Biochemist: The target is a DUF6894 domain-containing protein from an unclassified Sphingomonas: MPQYYFHIHNGSGLTPDEEGQDLPGPREAHAAALAGIRSLLAGEVDEGSLDLDGRLEITDALGEPVRTVPFAEAVAVTPPGRENR

The starting nanobody, numbered sequentially along its chain, is: QVQLVESGGGLVQAGDSLRLSCAASGRTARVLIMGWFRQAPGKERERVASINVIFDRTDYADSVKGRFTISRDNAKRTLYLQMNTLKPEDTAVYYCAAIRSRDNTYWGQGTQVTVSS

Computed backbone of the complex, before any changes:
């Protein structure tokens, strides 16, 4: 199976993935990225904050870009309605 | 922001087991990797075991594979290192690390592990 690497860029900087993960293809790599981001954001919400500034960069075994997944792509956010009535 | 407090070190005989604990407090949500490092006198600090908290992947130094197990308890915000079949060369100060990025790592104070023959 092809190997994919999941590098995280956020306000703290870059955390490279040096080990990678074997997955059948880019679709599965994208699904894994979304799941990882959701897990990270859920932990943040448990601590009373949510910062969507950041992205996960997927590369292949040759270091070539496969996909960049912004944290905001992993969740749908509905702002509160305006109170004006 | 992150505070780490290790415990569980001590003096043991070769072949014994120890379990190290690391209690994490503060803002831990953006910690991407947690790990155990060790430093023996006159040597550089080396990685012993790590866990990527996003993908639940563990990694071990070759010298401890099969003997040491890293784990964590999210509810208690605690990282563990189960050290079995200890050898004199495992003698070191063991440090807990919380890694938010390549350039942003928090360290505990360390706990001494001494393995006599």
């Amino acid at each position: 199976m092809p190997q994919y690497y999941f590098h995280i860029h956020n306000g703290s900087g870059l955390t490279p993935d040096e080990e990678g993960q074997d997955l059948p293809g880019p679709r599965e790599a994208h699904a894994a990225a979304l799941a990882g981001i959701r897990s990270l954001l859920a932990g943040e919400v448990d601590e009373g904050s949510l910062d969507l500034d950041g992205r996960l960069e997927i590369t292949d075994a040759l270091g070539e870009p496969v996909r960049t997944v912004p944290f905001a792509e992993a969740v749908a956010v509905t702002p509160p309605g305006r109170e004006n009535r | 922001q992150v505070q780490l407090v290790e415990s569980g070190g001590g003096l043991v005989q070769a072949g014994d087991s120890l379990r190290l604990s690391c209690a994490a407090s503060g803002r831990t949500a953006r910690v991407l990797i947690m790990g155990w490092f060790r430093q023996a006198p006159g040597k550089e600090r080396e990685r012993v075991a790590s866990i990527n908290v996003i993908f639940d992947r563990t990694d071990y130094a070759d010298s401890v594979k099969g003997r040491f197990t890293i784990s964590r308890d999210n509810a208690k915000r605690t990282l563990y290192l189960q050290m079995n079949t200890l050898k004199p060369e495992d003698t070191a100060v063991y440090y807990c690390a919380a890694i938010r990025s390549r350039d942003n790592t928090y360290w505990g104070q360390g706990t001494q592990v001494t393995v006599s023959s």

Structural biologist: Every structure and outcome here is a model's prediction, with no experiment behind it.

Biochemist: The first step is I54V, in the binder's CDR2. How does it fare?

Structural biologist: It ranks better and becomes the incumbent. Isoleucine lies against target I8, G36 and L40; valine keeps I8 and G36 but lets go of L40. A smaller nonpolar group may fit more comfortably, though the contacts alone don't explain the gain.

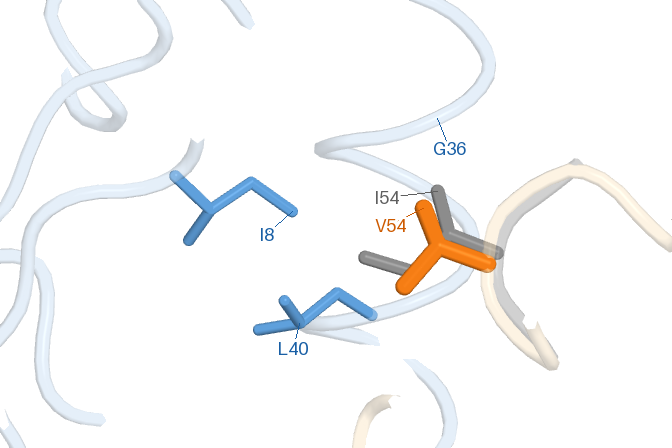
I54V near target I8, G36 and L40, with the old side chain gray, the new one orange and target residues blue. These views use one predicted model apiece and draw its polar contacts as dashes; the discussion ignores those that don't recur across predictions.

Biochemist: What about R57E, in the same loop?

Structural biologist: A large predicted loss. Arginine forms a salt bridge with target D17 and hydrogen bonds to Q21 and the G20 backbone. Glutamate gives these up and puts a negative charge near D17, which probably repels it. Binder V54 also loses target I8.

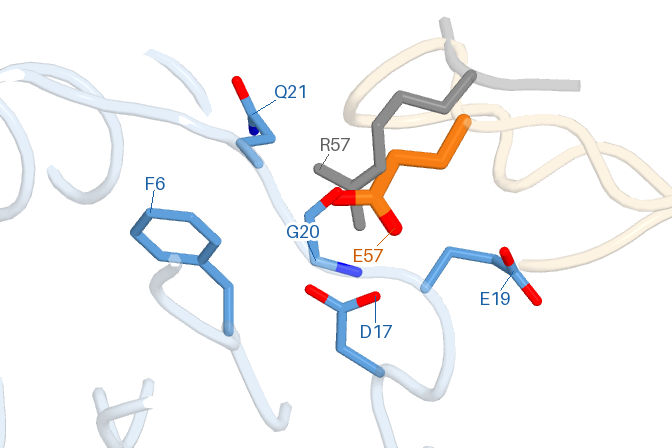
R57E with target F6, D17, E19, G20 and Q21.

Biochemist: And S101H, in CDR3?

Structural biologist: That ranks far worse. Like serine, histidine hydrogen bonds to the target S12 backbone and rests against S12 and G13. The contacts leave the drop unexplained, although a ring may be too bulky here.

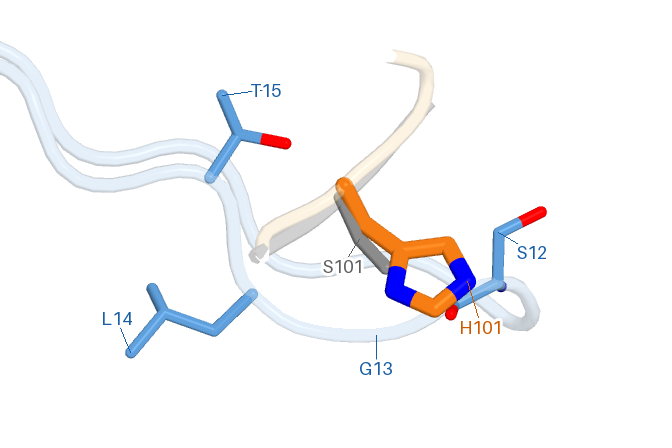
S101H beside target S12, G13, L14 and T15.

Biochemist: How does V54T compare with the incumbent?

Structural biologist: It ranks worse. Threonine keeps target G36 but loses I8. It has nearly valine's shape, so the likely trouble is a hydroxyl facing a nonpolar patch.

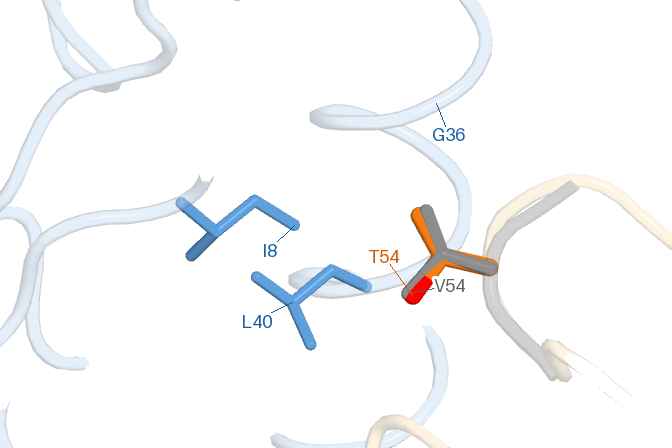
V54T with target I8, G36 and L40.

Biochemist: What happens with S101F?

Structural biologist: The predicted loss is large. Phenylalanine leaves target S12 and G13 for N10, L40, E44 and F71. Binder R100 and R102 lose their backbone hydrogen bonds to target T15 and L14, and framework R77 loses its salt bridge to target E47. The ring seems to find room only by disrupting the interface.

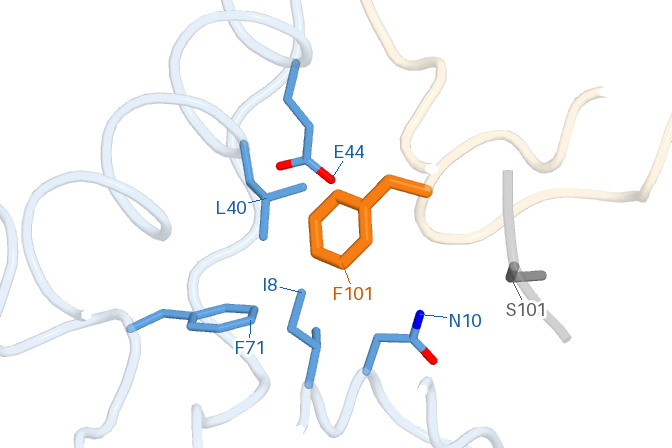
S101F with target I8, N10, L40, E44 and F71, the old binder overlaid on the new pose.

Biochemist: What does T58A do in CDR2?

Structural biologist: The ranking hardly moves, so threonine stays. Both residues only graze target E19, suggesting that the hydroxyl contributes little.

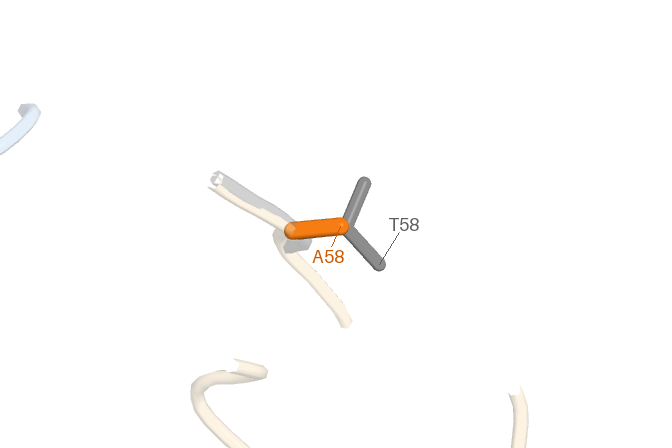
T58A, with no target residue close enough to draw.

Biochemist: And T58D?

Structural biologist: It comes out about level and isn't kept. Aspartate also just brushes target E19, apparently too loosely for its charge to matter.

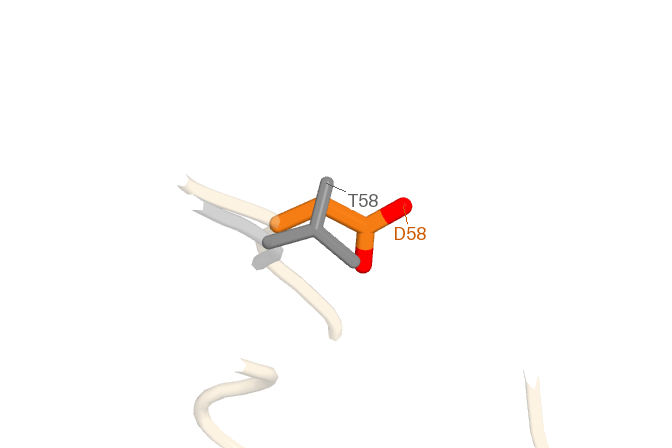
T58D, with no target residue within drawing range.

Biochemist: Where does R57Q land?

Structural biologist: Far below the incumbent. Glutamine keeps the hydrogen bond to the target G20 backbone but loses the D17 salt bridge and the bond to Q21. Since a neutral residue also suffers, repulsion is probably only part of glutamate's problem: arginine's charge and reach seem valuable in themselves.

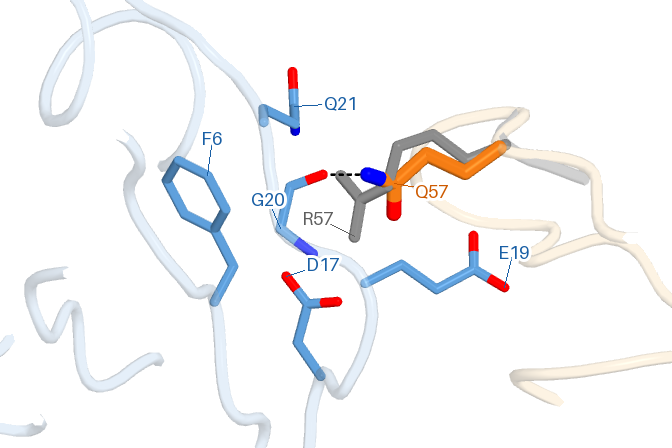
R57Q among target F6, D17, E19, G20 and Q21.

Biochemist: Over in CDR1, what about I33A?

Structural biologist: A predicted loss. Isoleucine leans on target T15, whereas alanine, presumably too short, makes no lasting contact with the target.

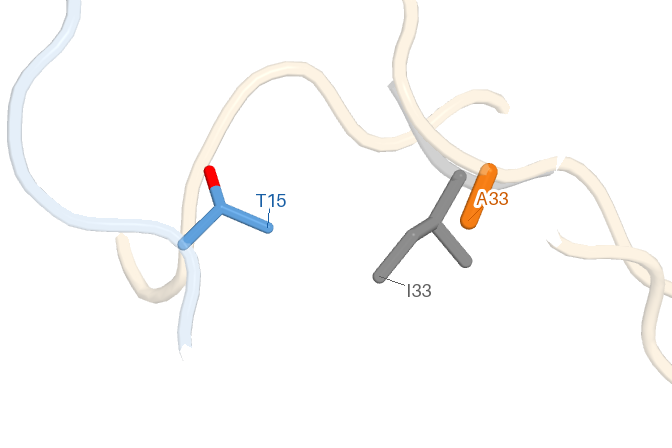
I33A beside target T15.

Biochemist: And T28G, in that loop?

Structural biologist: It ranks far worse. Threonine hydrogen bonds to target E47 through both side chain and backbone, while glycine scarcely reaches it. Binder A29 loses its hold on target E44 and E47 too, despite new contacts elsewhere. Glycine's flexibility may loosen this whole stretch.

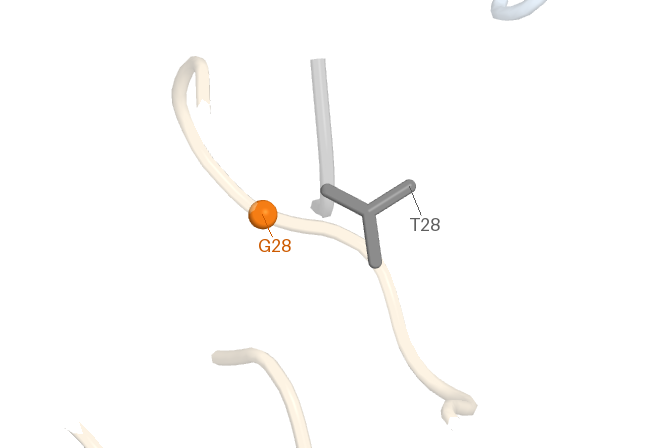
T28G, with the old binder overlaid on the new pose and no target residue near enough to draw.

Biochemist: How does A29L do next door?

Structural biologist: Worse than the incumbent. Leucine still touches target E44 and keeps the backbone hydrogen bond to E47, but no longer nestles against E47. Binder R77 loses its salt bridge to that glutamate as well, so the extra bulk may disturb the local fit.

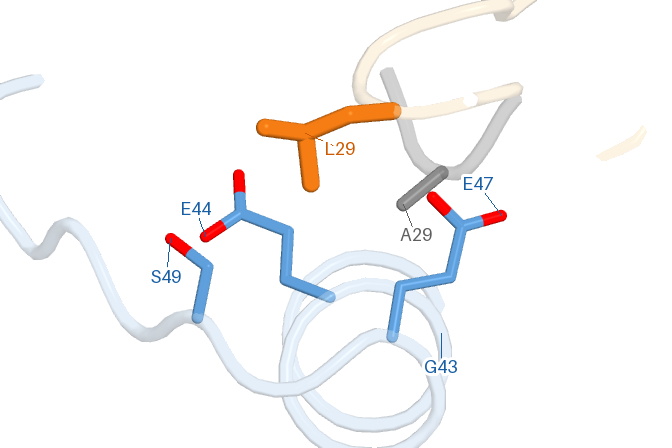
A29L with target G43, E44, E47 and S49.

Biochemist: What is the outcome for V54L?

Structural biologist: It ranks worse, although leucine touches target I8 and G36 just as valine does. The contacts don't separate them. With isoleucine and threonine also behind valine, I infer a preference for a compact, nonpolar side chain.

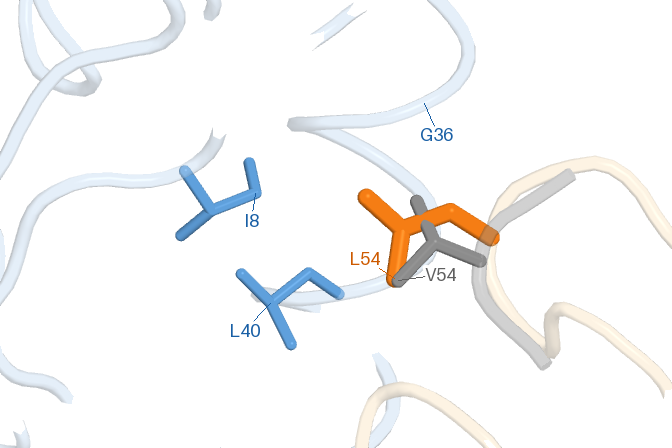
V54L near target I8, G36 and L40.

Biochemist: What about the charge reversal R100E, in CDR3?

Structural biologist: A predicted gain, and the new incumbent. Glutamate keeps the backbone hydrogen bond to target T15 and adds a bond to S12, which arginine makes in the starting design but not alongside V54. Binder V54 also picks up target L40. A carboxylate is a good hydrogen-bond acceptor, which may suit this serine.

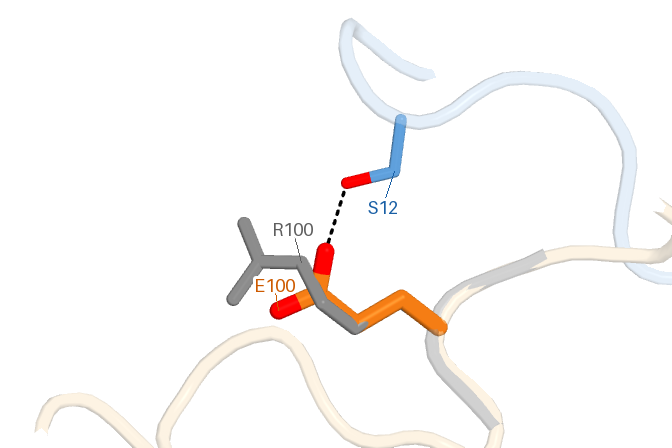
R100E beside target S12.

Biochemist: And F55E, in CDR2?

Structural biologist: It ranks far worse. Phenylalanine lies against target F6 and G36, where glycine's lack of a side chain can leave room for a ring. With glutamate, the binder's placement is too uncertain to read contacts from. Putting a charge on this nonpolar surface is plausibly costly.

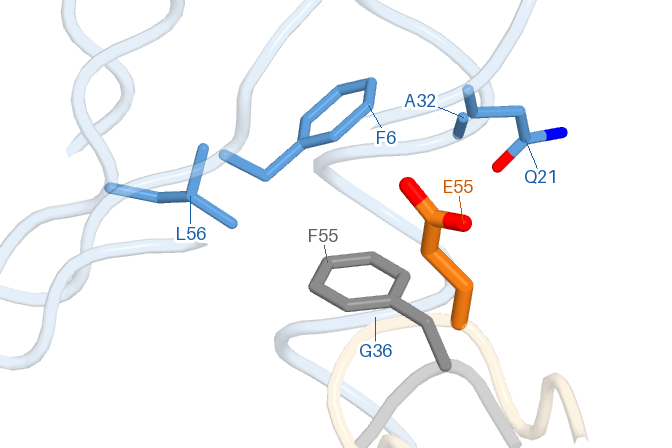
F55E with target F6, Q21, A32, G36 and L56.

Biochemist: How does S101V fare?

Structural biologist: The prediction is a large loss. Valine trades target S12 and G13 for L14 and T15, dropping serine's hydrogen bond. Binder E100 loses its backbone bond to target T15, and binder R30 its salt bridge to target E44. All the replacements here are bigger than serine, so space is probably tight.

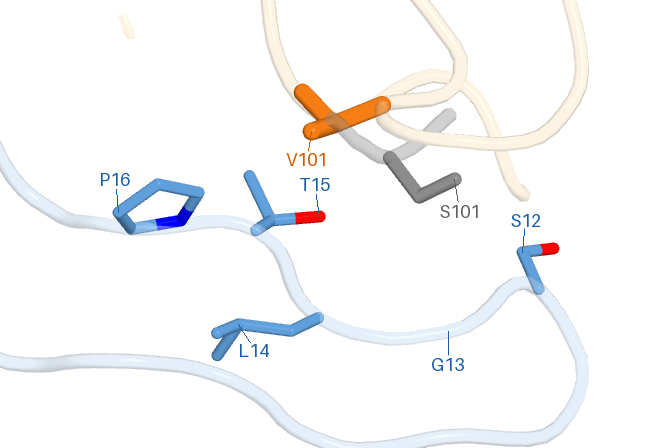
S101V along target S12, G13, L14, T15 and P16.

Biochemist: What does L32Y do in CDR1?

Structural biologist: It ranks better and takes over as incumbent. Tyrosine keeps leucine's contacts with target I8 and T15, reaches L40 and hydrogen bonds to N10. A ring tipped with a hydroxyl seems well matched to a nonpolar patch with a polar edge.

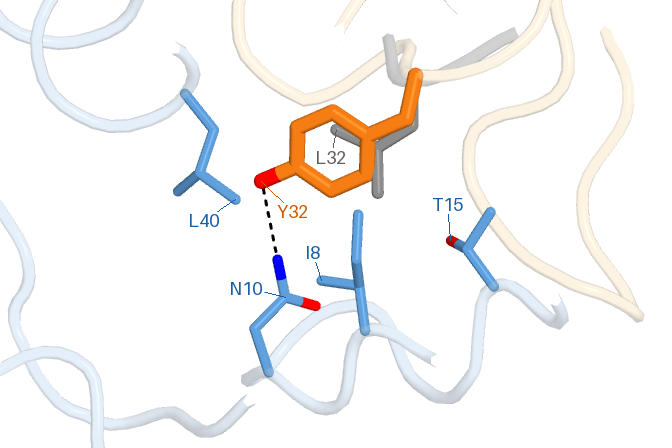
L32Y with target I8, N10, T15 and L40.

Biochemist: And R27M, in the same loop?

Structural biologist: That brings a large predicted loss. Arginine hydrogen bonds to target S49, while methionine only skims E47. Binder T28 loses its hydrogen bonds to target E47, and binder A29 no longer sits snugly against it. Arginine may help hold its neighbours in place.

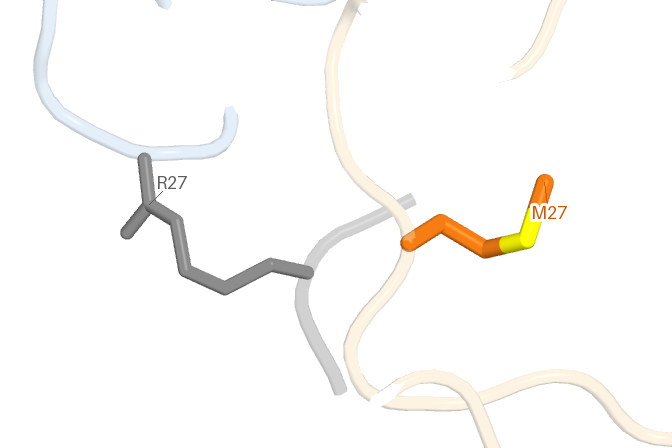
R27M, with the old binder overlaid on the new pose and no target residue close enough to show.

Biochemist: Which design is best overall?

Structural biologist: The one carrying L32Y + I54V + R100E, which ranks far better than the start and has a confidently predicted interface: QVQLVESGGGLVQAGDSLRLSCAASGRTARVYIMGWFRQAPGKERERVASINVVFDRTDYADSVKGRFTISRDNAKRTLYLQMNTLKPEDTAVYYCAAIESRDNTYWGQGTQVTVSS

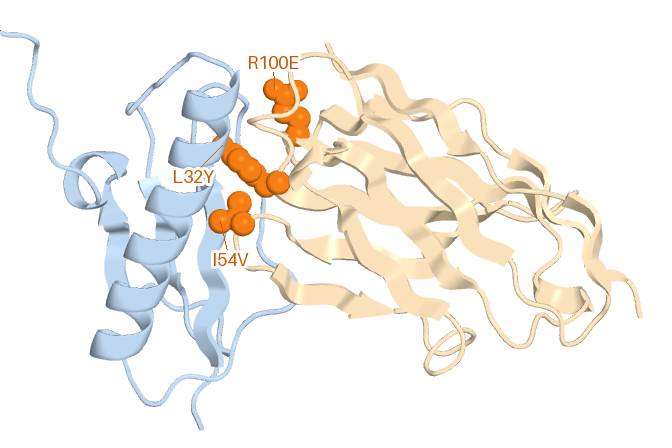
The final complex, with the target pale blue, the binder pale orange and the mutated side chains as orange spheres.

Biochemist: So what does this target want from a binder?

Structural biologist: The predictions favor nonpolar cover for target F6, I8, T15, G36 and L40. On the binder, that means aromatic F55, compact V54, the bulk of I33, and Y32, whose hydroxyl can reach target N10.

Around that patch they favor specific polar partners. Binder R57 pairs with target D17, and binder R30 with target E44 and D51, though R30 is never varied. Binder R27 bonds to target S49, while T28 and a small A29 hold target E47. In CDR3, E100 and a small S101 engage target S12, and the backbones of binder E100 and R102 bond to target T15 and L14.

They disfavor bulk at binder positions 29 and 101, a hydroxyl or a larger side chain at 54, an acid at 55, trimming 28 or 33, and giving up arginine at 27 or 57. Position 58 appears tolerant, with little to gain from the mutations tried.